# Swaps in an antibody Fv against a GATA-type domain-containing protein

The target was a GATA-type domain-containing protein from Physalacriaceae.

Target sequence: MTEYPSLFTDSEMQKWGLECGIGWEGLIRQICDELKGKDVAFTQIKEIFGKLRIYVGKADRETRRYLEDMEKKSGKVCEKCGRTGDLAVSNGWLFATCEECAKERGREFRWLEDVQKEQSR

Starting Fv, with each chain numbered sequentially: VH: QVQLVQSGAEVKKPGSSVKVSCKASGYTFTDSMISWVRQAPGQGLEYLGYIIPLVDTVNYNDKFKGRVTITADKSTSTAYMELSSLRSEDTAVYYCARRDGSRGYMKEEVWGQGTMVTVSS VL: DVVMTQSPLSLPVTLGQPASISCRSSQSLLYSDGNTNLYWFQQRPGQSPRRLIYKVSNRDSGVPDRFSGSGSGTDFTLKISRVEAEDVGVYYCMQDFQVPFTFGQGTKLEIK

Predicted structure:
Amino acid sequence: MTEYPSLFTDSEMQKWGLECGIGWEGLIRQICDELKGKDVAFTQIKEIFGKLRIYVGKADRETRRYLEDMEKKSGKVCEKCGRTGDLAVSNGWLFATCEECAKERGREFRWLEDVQKEQSR
Amino acid sequence: QVQLVQSGAEVKKPGSSVKVSCKASGYTFTDSMISWVRQAPGQGLEYLGYIIPLVDTVNYNDKFKGRVTITADKSTSTAYMELSSLRSEDTAVYYCARRDGSRGYMKEEVWGQGTMVTVSS
Amino acid sequence: DVVMTQSPLSLPVTLGQPASISCRSSQSLLYSDGNTNLYWFQQRPGQSPRRLIYKVSNRDSGVPDRFSGSGSGTDFTLKISRVEAEDVGVYYCMQDFQVPFTFGQGTKLEIK
Repeated sequence: MTEYPSLFTDSEMQKWGLECGIGWEGLIRQICDELKGKDVAFTQIKEIFGKLRIYVGKADRETRRYLEDMEKKSGKVCEKCGRTGDLAVSNGWLFATCEECAKERGREFRWLEDVQKEQSR
Repeated sequence: QVQLVQSGAEVKKPGSSVKVSCKASGYTFTDSMISWVRQAPGQGLEYLGYIIPLVDTVNYNDKFKGRVTITADKSTSTAYMELSSLRSEDTAVYYCARRDGSRGYMKEEVWGQGTMVTVSS
Repeated sequence: DVVMTQSPLSLPVTLGQPASISCRSSQSLLYSDGNTNLYWFQQRPGQSPRRLIYKVSNRDSGVPDRFSGSGSGTDFTLKISRVEAEDVGVYYCMQDFQVPFTFGQGTKLEIK
């Protein structure tokens, strides 16, 4: 956050910080590097339904599209460890996980892709 | 300002179907879980299921499996709940409710005004 | 399914006096993030439910500080320090730890 002072000027963003797992730090840093020098400030960065969700104040369409693409990519990155993963469902809740981290939870899970394939048949 | 507005009251015959709409405004529709809950006259609250538009996934309470279908139209920010094979015990007020993501910053939960569905022979 | 059991189911209270509502879950609601997935709702006569408390003890915006939540594991309590006339209604505990999400039976609060 201190490496990107112009992106982290919002008081709510400073108060709450990153509201997601550490496994997405690399992804968030990549986003910050792309937006560095643009007139953009984050208002929130958090996990919602197993995906990274990034809120900004003012931003042009290109920046918002970039953020949308990166948010979609976050579903393939384990929120806990940062390795390649996918969206899973456990107890009706979604999370982005690699298989190893999912098994460490000690609860049954299903890959979202498998659930959706069954529903679309 | 987040708001959920539901379709109007309905009177239905046993064996028919009802489809209740829930239009969201004042918030990003895809960042929400839309849950459906019903309340029979003088009774408590009963969960029907949810939809998460961000990832196009649904969950249904097994009590209603096969009779409940929950969908969403992202272009109109509207969720739908359809209950088929109606019985007199399905007479209830049906609510939609918007909920925050699985974790992170909790702002508020918003409920629709309710839709009375009366099933009479 | 997680069963949510409220007590009492009927709660007549004198204006200005405290009220306490208990909720017990059939299993722990402690989630892996350290939060406990227990909520309190108020339903005034003729209105939609309104969330009062999220994650055991956090008041929603606009909820008076006379409402407080506490508890851990499987045992939870909603307290109203001084009941006011506007507090009449039915109170529900609810869990979203796992599907299906479930509510307690409700506690009807009345002024006697």

Every structure and outcome described here was predicted by computation, and none was measured.

## Trial 1

Given heavy Asp31→Asn + light Phe101→Tyr, the variant was expected to equal the starting design in binding the target. Heavy Asn31 still rested against target Ile48, but lacked the aspartate's salt bridge to Arg53 and hydrogen bond to Tyr55. Light Phe101 had only grazed target Trp93, whereas tyrosine hydrogen-bonded to the backbone of target Asn91. Loss and gain may have cancelled, or neither may have mattered much. The starting Fv remained the working design.

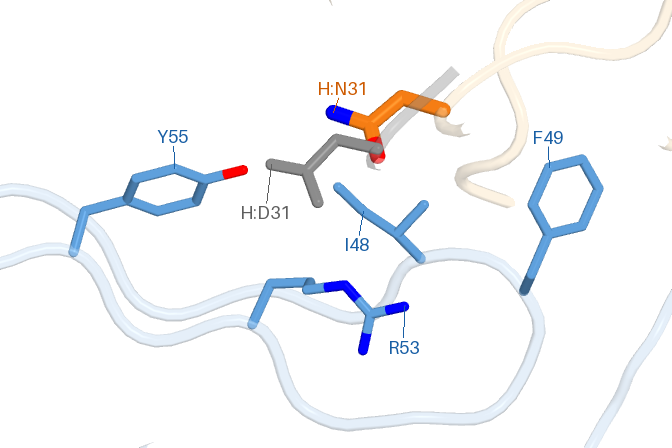
Heavy Asp31→Asn, with the old side chain in gray, the new one in orange and target Ile48, Phe49, Arg53 and Tyr55 in blue. These views use one predicted model apiece and draw its polar contacts as dashes; the text goes by what most predictions agree on, which may be fewer bonds.

## Trial 2

In the presence of heavy Gly104→Arg + light Tyr31→Gln, predicted binding appeared unaffected. Heavy Gly104 had no steady partner, while arginine lay against target Cys20 and formed a salt bridge with Glu79. Light Gln31 hydrogen-bonded to target Arg107, replacing the tyrosine's faint contact with Trp93 and Arg105. The cost of desolvating and ordering these flexible side chains may have offset their new contacts. Neither swap was kept.

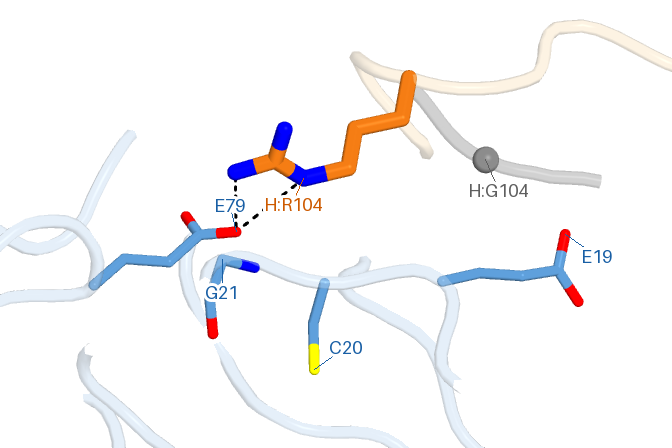
Heavy Gly104→Arg, with target Glu19, Cys20, Gly21 and Glu79.

## Trial 3

The heavy Val58→Leu variant was predicted to show binding on par with the working design. Valine had brushed target Gln119, and leucine hydrogen-bonded to it through the main chain, which requires no particular side chain. Nearby, heavy Thr57 took over from heavy Val55 against target Leu112. The larger residue seemed to redistribute contacts without net benefit and was set aside.

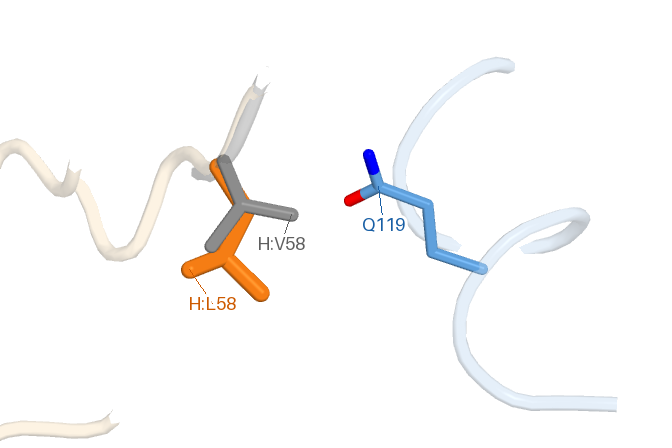
Heavy Val58→Leu, with target Gln119.

## Trial 4

The light Tyr31→Asp variant bound the target better in the model. Where tyrosine had skimmed target Trp93 and Arg105, aspartate formed a salt bridge with target Arg107. A carboxylate suits this basic patch, and charge may explain the contrast with neutral glutamine, which had reached the same arginine in trial 2.

The pose also shifted, so the salt bridge need not have been the whole cause. Heavy Leu54 met target Phe49 and light Ser32 met target Arg105, while light Asp96 left target Trp93. This variant became the working design.

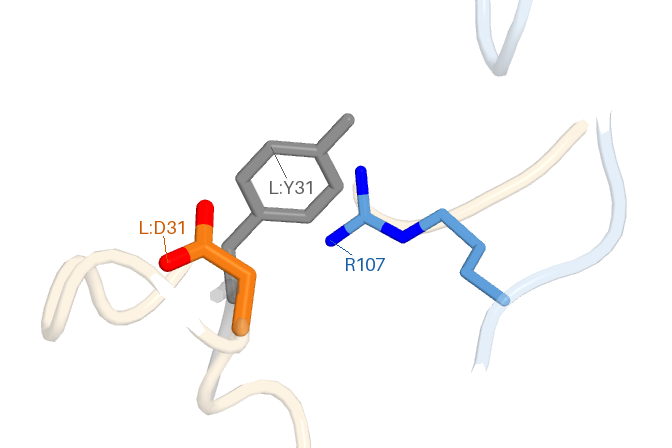
Light Tyr31→Asp, with target Arg107 and the old binder laid onto the new pose.

## Trial 5

Given heavy Thr30→Phe + light Ser32→Tyr, the variant was expected to fall short of the working design in binding. Neither ring found much new surface. Heavy position 30 traded a glancing contact with target Phe49 for one with Arg53, and light Tyr32 lay against target Arg105 as serine had. Despite gains elsewhere, heavy Tyr50 lost its packing against target Gly92, and heavy Leu54 left target Phe49. The added bulk may have disturbed the fit, and both swaps were dropped.

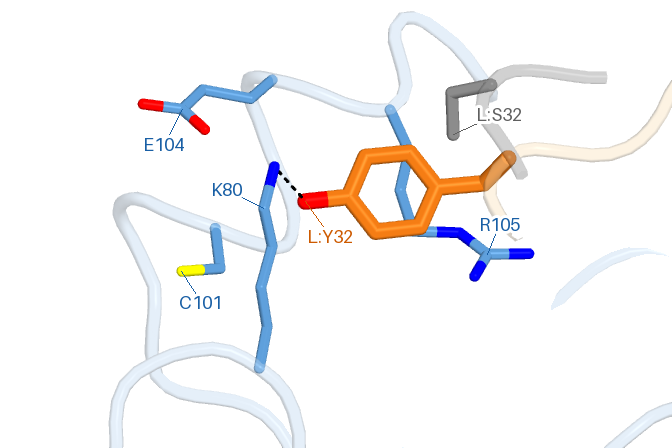
Light Ser32→Tyr, with target Lys80, Cys101, Glu104 and Arg105.

## Trial 6

In the presence of heavy Arg103→Val + heavy Met106→Ile, modelled binding appeared diminished. Both positions still pressed against target Trp93, and heavy Val103 retained the main-chain hydrogen bond to target Glu47. What disappeared were the arginine's salt bridges to target Glu47 and Glu79. Depriving these carboxylates of a positive partner was the likeliest cause, although the swaps were not tested separately. The working design was unchanged.

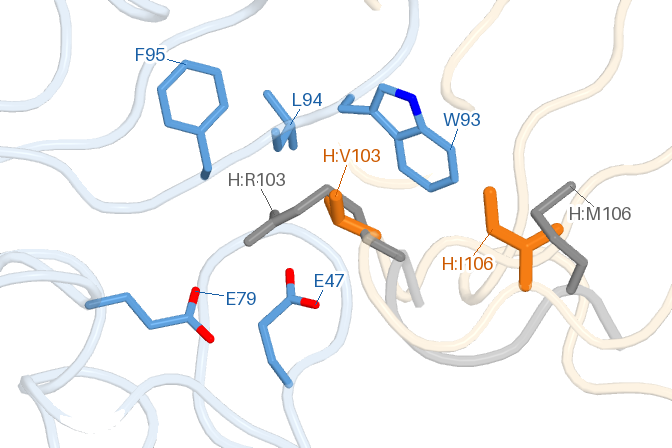
Heavy Arg103→Val + heavy Met106→Ile, with target Glu47, Glu79, Trp93, Leu94 and Phe95.

## Trial 7

The heavy Thr57→Leu + heavy Tyr105→Ser variant was predicted to bind on par with the working design. Heavy Leu57 settled against target Leu94 and Leu112, in a nonpolar region that threonine had hardly reached. Heavy Ser105 gave up the tyrosine's packing against target Trp16 and Glu19. Among other rearrangements, light Asp31 lost its salt bridge, while light Ser32 gained a hydrogen bond to target Arg105. These changes may have balanced out, and the variant was not retained.

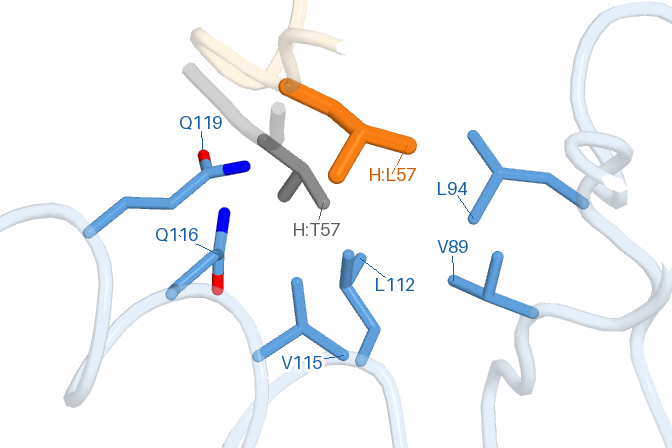
Heavy Thr57→Leu, with target Val89, Leu94, Leu112, Val115, Gln116 and Gln119.

## Trial 8

The heavy Lys107→Glu variant bound about as well as the working design in the prediction. Neither lysine nor glutamate held a steady contact with the target, which probably explained why a full charge reversal mattered so little in this setting. The working design kept its lysine.

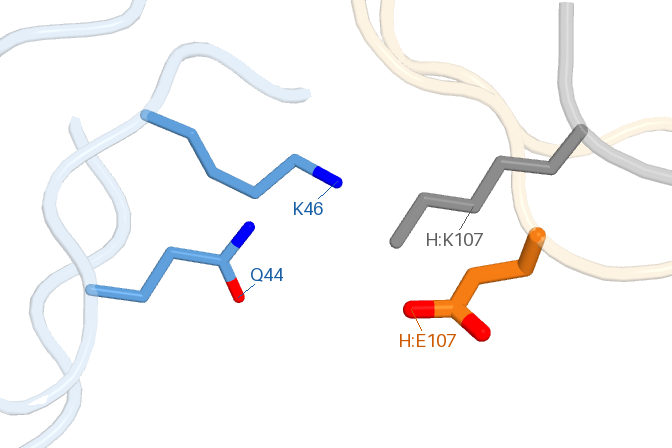
Heavy Lys107→Glu, with target Gln44 and Lys46.

## Trial 9

Given heavy Tyr50→Leu + heavy Ile52→Trp + heavy Val55→Ser, binding was expected to fall below that of the working design. Heavy Leu50, lacking a hydroxyl, lost the tyrosine's hydrogen bond to the backbone of target Gly92. Small, polar heavy Ser55 lost the valine's contact with target Leu94 and Leu112. Heavy Trp52 stayed on target Phe49 and reached Ile48 and Arg53, but left Gly92.

The pose shifted, and heavy Asp31 lost its salt bridge to target Arg53. The tryptophan's broad surface apparently could not compensate for these losses, and all three swaps were discarded.

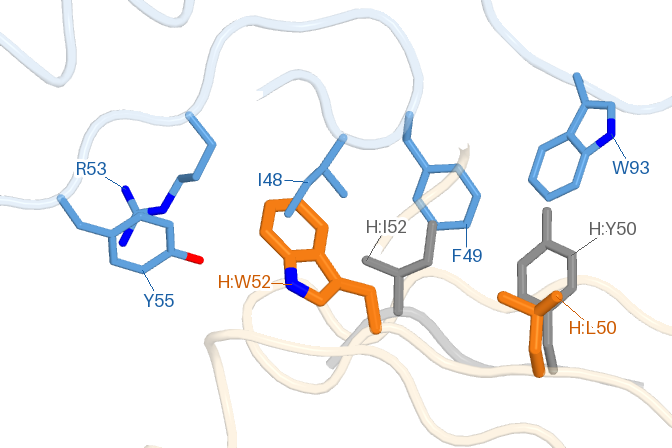
Heavy Ile52→Trp + heavy Tyr50→Leu, with target Ile48, Phe49, Arg53, Tyr55 and Trp93 and the old binder laid onto the new pose.

## Trial 10

In the presence of heavy Gly104→Ser + heavy Tyr105→Ser, predicted binding appeared enhanced. Unlike glycine, heavy Ser104 lay against target Glu19 and hydrogen-bonded to its backbone. Heavy Ser105 again surrendered the ring's contacts with target Trp16 and Glu19. A short polar link may have suited this edge of the site better than aromatic packing, though neither swap was tried alone. Both entered the working design.

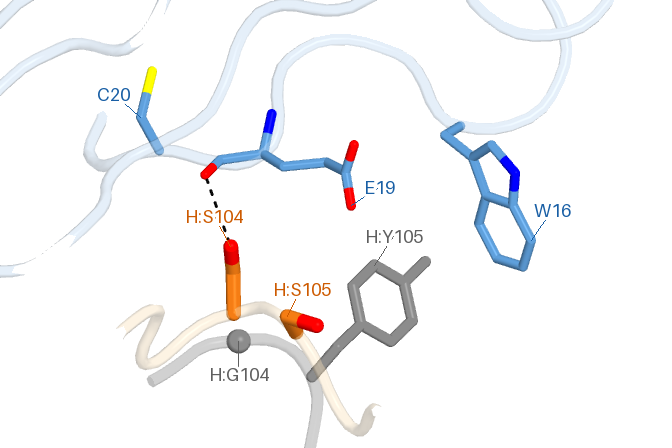
Heavy Gly104→Ser + heavy Tyr105→Ser, with target Trp16, Glu19 and Cys20.

## Trial 11

The heavy Ser102→Lys + heavy Lys107→Thr + light Ser32→Arg variant was predicted to show far weaker binding than the working design. Heavy Ser102 had hydrogen-bonded to the backbone of target Glu47 and nestled against Ile48. Lysine instead lay along target Lys46 and formed a salt bridge with Glu19, against which heavy Ser104 no longer packed. Light Arg32 added contact with target Glu104 but brought positive charge beside Arg105.

Heavy Lys107 sat close to target Lys46 in the working design, and threonine removed that like-charge pairing. This relief was perhaps outweighed by the long, basic side chains replacing serines. None of the swaps was kept.

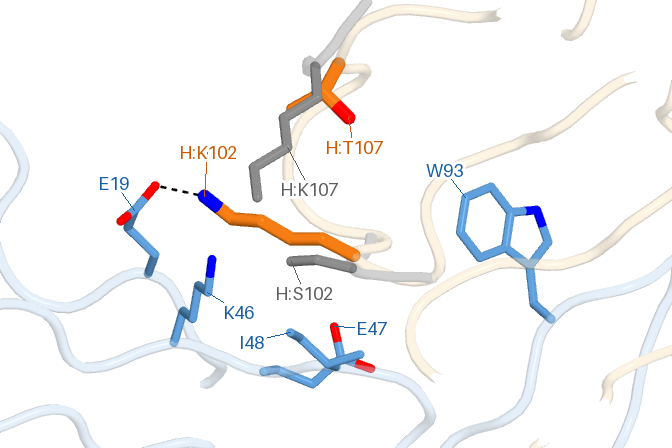
Heavy Ser102→Lys + heavy Lys107→Thr, with target Glu19, Lys46, Glu47, Ile48 and Trp93.

## Trial 12

The heavy Arg99→Ser + heavy Gly101→Gln + heavy Ser102→Leu variant bound the target worse in the model. Heavy Arg99 had hydrogen-bonded to the backbone of target Asn91 and Gly92 and leaned on Trp93, whereas serine made no lasting contact. Heavy Gln101 bonded to the backbone of target Gly92 and Leu94 and touched Phe49 and Trp93, but lost the glycine's main-chain pairing with Phe49. Heavy Leu102 lost the serine's bond to target Glu47. The pose shifted, suggesting that the altered loop no longer fitted the target's backbone as closely. The working design stood.

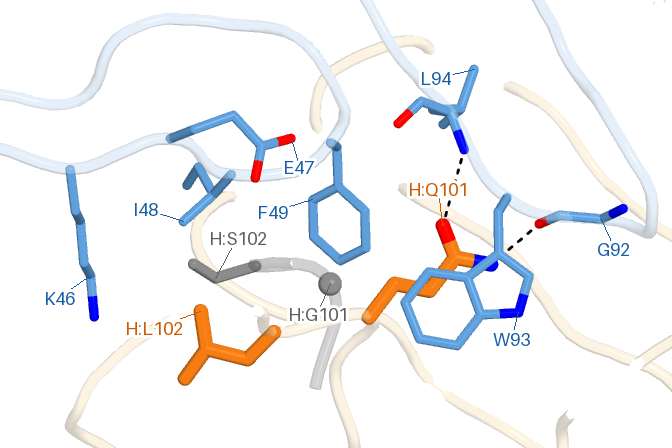
Heavy Gly101→Gln + heavy Ser102→Leu, with target Lys46, Glu47, Ile48, Phe49, Gly92, Trp93 and Leu94.

## Trial 13

Given heavy Thr57→Val + heavy Asp100→Ser + heavy Lys107→Glu, the variant was expected to surpass the working design in binding. Heavy Val57 met target Val115 as threonine had, now with a wholly nonpolar side chain, and heavy position 100 still only brushed target Trp93. The clearest change was at heavy 107, where a like-charge approach to target Lys46 became a salt bridge.

The same reversal had been neutral in trial 8, when this position did not engage the target. Any benefit therefore probably depended on the surrounding loop, and no single swap could be credited. All three were carried forward.

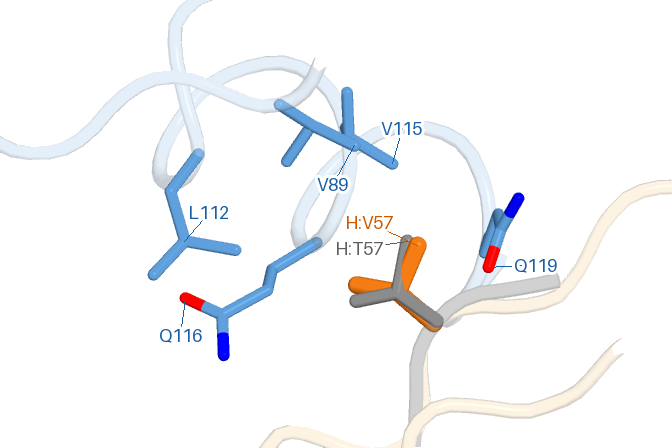
Heavy Thr57→Val, with target Val89, Leu112, Val115, Gln116 and Gln119.

## Trial 14

In the presence of heavy Arg99→Asn + heavy Arg103→Val + light Ser32→Thr, computed binding appeared greatly diminished. Heavy Asn99 lost the arginine's hold on target Asn91, Gly92 and Trp93, and heavy Val103 again forfeited the salt bridges to target Glu47 and Glu79. Light Thr32 added hydrogen bonds to the backbone of target Glu104 and Arg105, without rescuing the variant. Together with trials 6 and 12, this suggested that the heavy-chain arginines were anchors. The swaps were rejected.

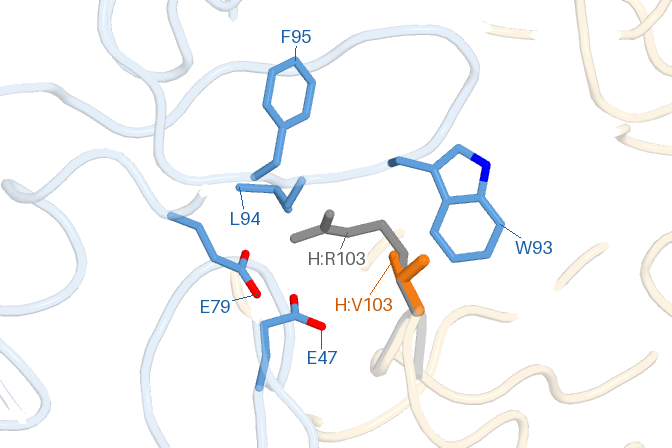
Heavy Arg103→Val, with target Glu47, Glu79, Trp93, Leu94 and Phe95.

## Trial 15

The heavy Met33→Ile + heavy Tyr50→Asn + heavy Ser102→Asn variant was predicted to show much weaker binding than the working design. Heavy Ile33 packed against target Phe49 and Trp93, where methionine had made little contact. However, the shorter heavy Asn50 lost the hydrogen bond to target Gly92, and heavy Asn102 kept the bond to target Glu47 but left Ile48. Heavy Ile52 also withdrew from target Gly92 and Leu94, and heavy Arg99 lost its bond to target Asn91. A general loosening around this target loop was a plausible cause, and the swaps were not adopted.

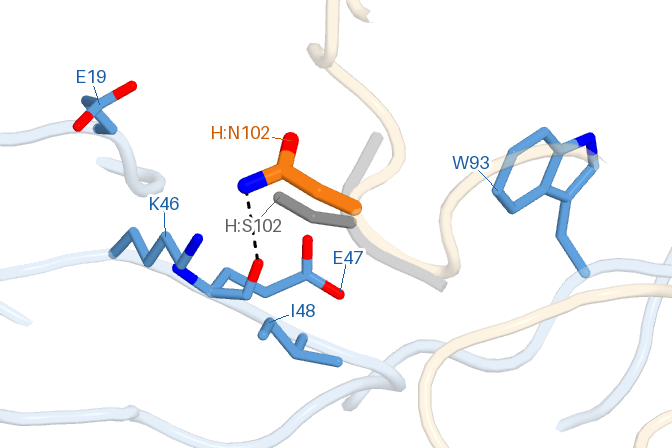
Heavy Ser102→Asn, with target Glu19, Lys46, Glu47, Ile48 and Trp93.

## What the target wanted from a binder

The best design overall came from trial 13 and was predicted to bind far better than the starting Fv, with a confidently modelled interface. It carried light Tyr31→Asp together with heavy Thr57→Val + Asp100→Ser + Gly104→Ser + Tyr105→Ser + Lys107→Glu.

Final sequence: VH: QVQLVQSGAEVKKPGSSVKVSCKASGYTFTDSMISWVRQAPGQGLEYLGYIIPLVDVVNYNDKFKGRVTITADKSTSTAYMELSSLRSEDTAVYYCARRSGSRSSMEEEVWGQGTMVTVSS VL: DVVMTQSPLSLPVTLGQPASISCRSSQSLLDSDGNTNLYWFQQRPGQSPRRLIYKVSNRDSGVPDRFSGSGSGTDFTLKISRVEAEDVGVYYCMQDFQVPFTFGQGTKLEIK

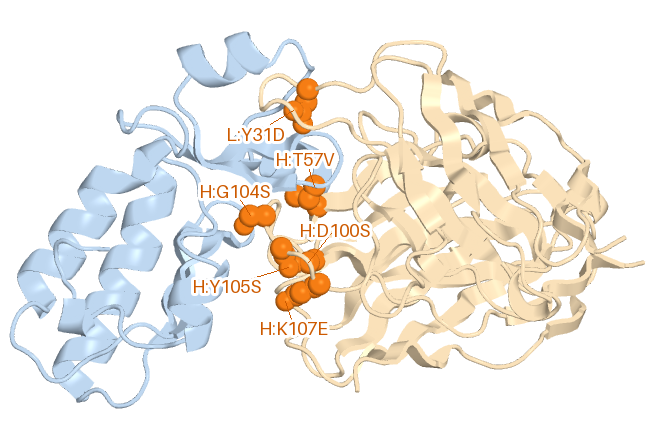
The final complex, with the target in pale blue, the binder in pale orange and side chains that differ from the start as orange spheres.

The predictions favored a heavy CDR3 that followed the target's exposed backbone. This meant a long hydrogen-bond donor, heavy Arg99, for target Asn91 and Gly92, and small residues, heavy Gly101, Ser102 and Ser104, for target Phe49, Glu47 and Glu19 respectively. They also favored complementary charges: heavy Arg103 for target Glu47 and Glu79, light Asp31 for target Arg107 and, when within reach, heavy Glu107 for target Lys46. The pairing of heavy Asp31 with target Arg53 seemed more negotiable.

In heavy CDR2, the preferred arrangement placed the Tyr50 hydroxyl at target Gly92, with aliphatic side chains at heavy 52, 54, 55 and 57 covering target Phe49, Leu94, Leu112 and Val115.

The predictions disfavored variants that removed heavy Arg99 or Arg103, shortened heavy Tyr50, enlarged heavy Gly101 or Ser102, or put a bulky residue at light 32. Each of these cautions rested on combined swaps, so the cost of any one change remained an inference.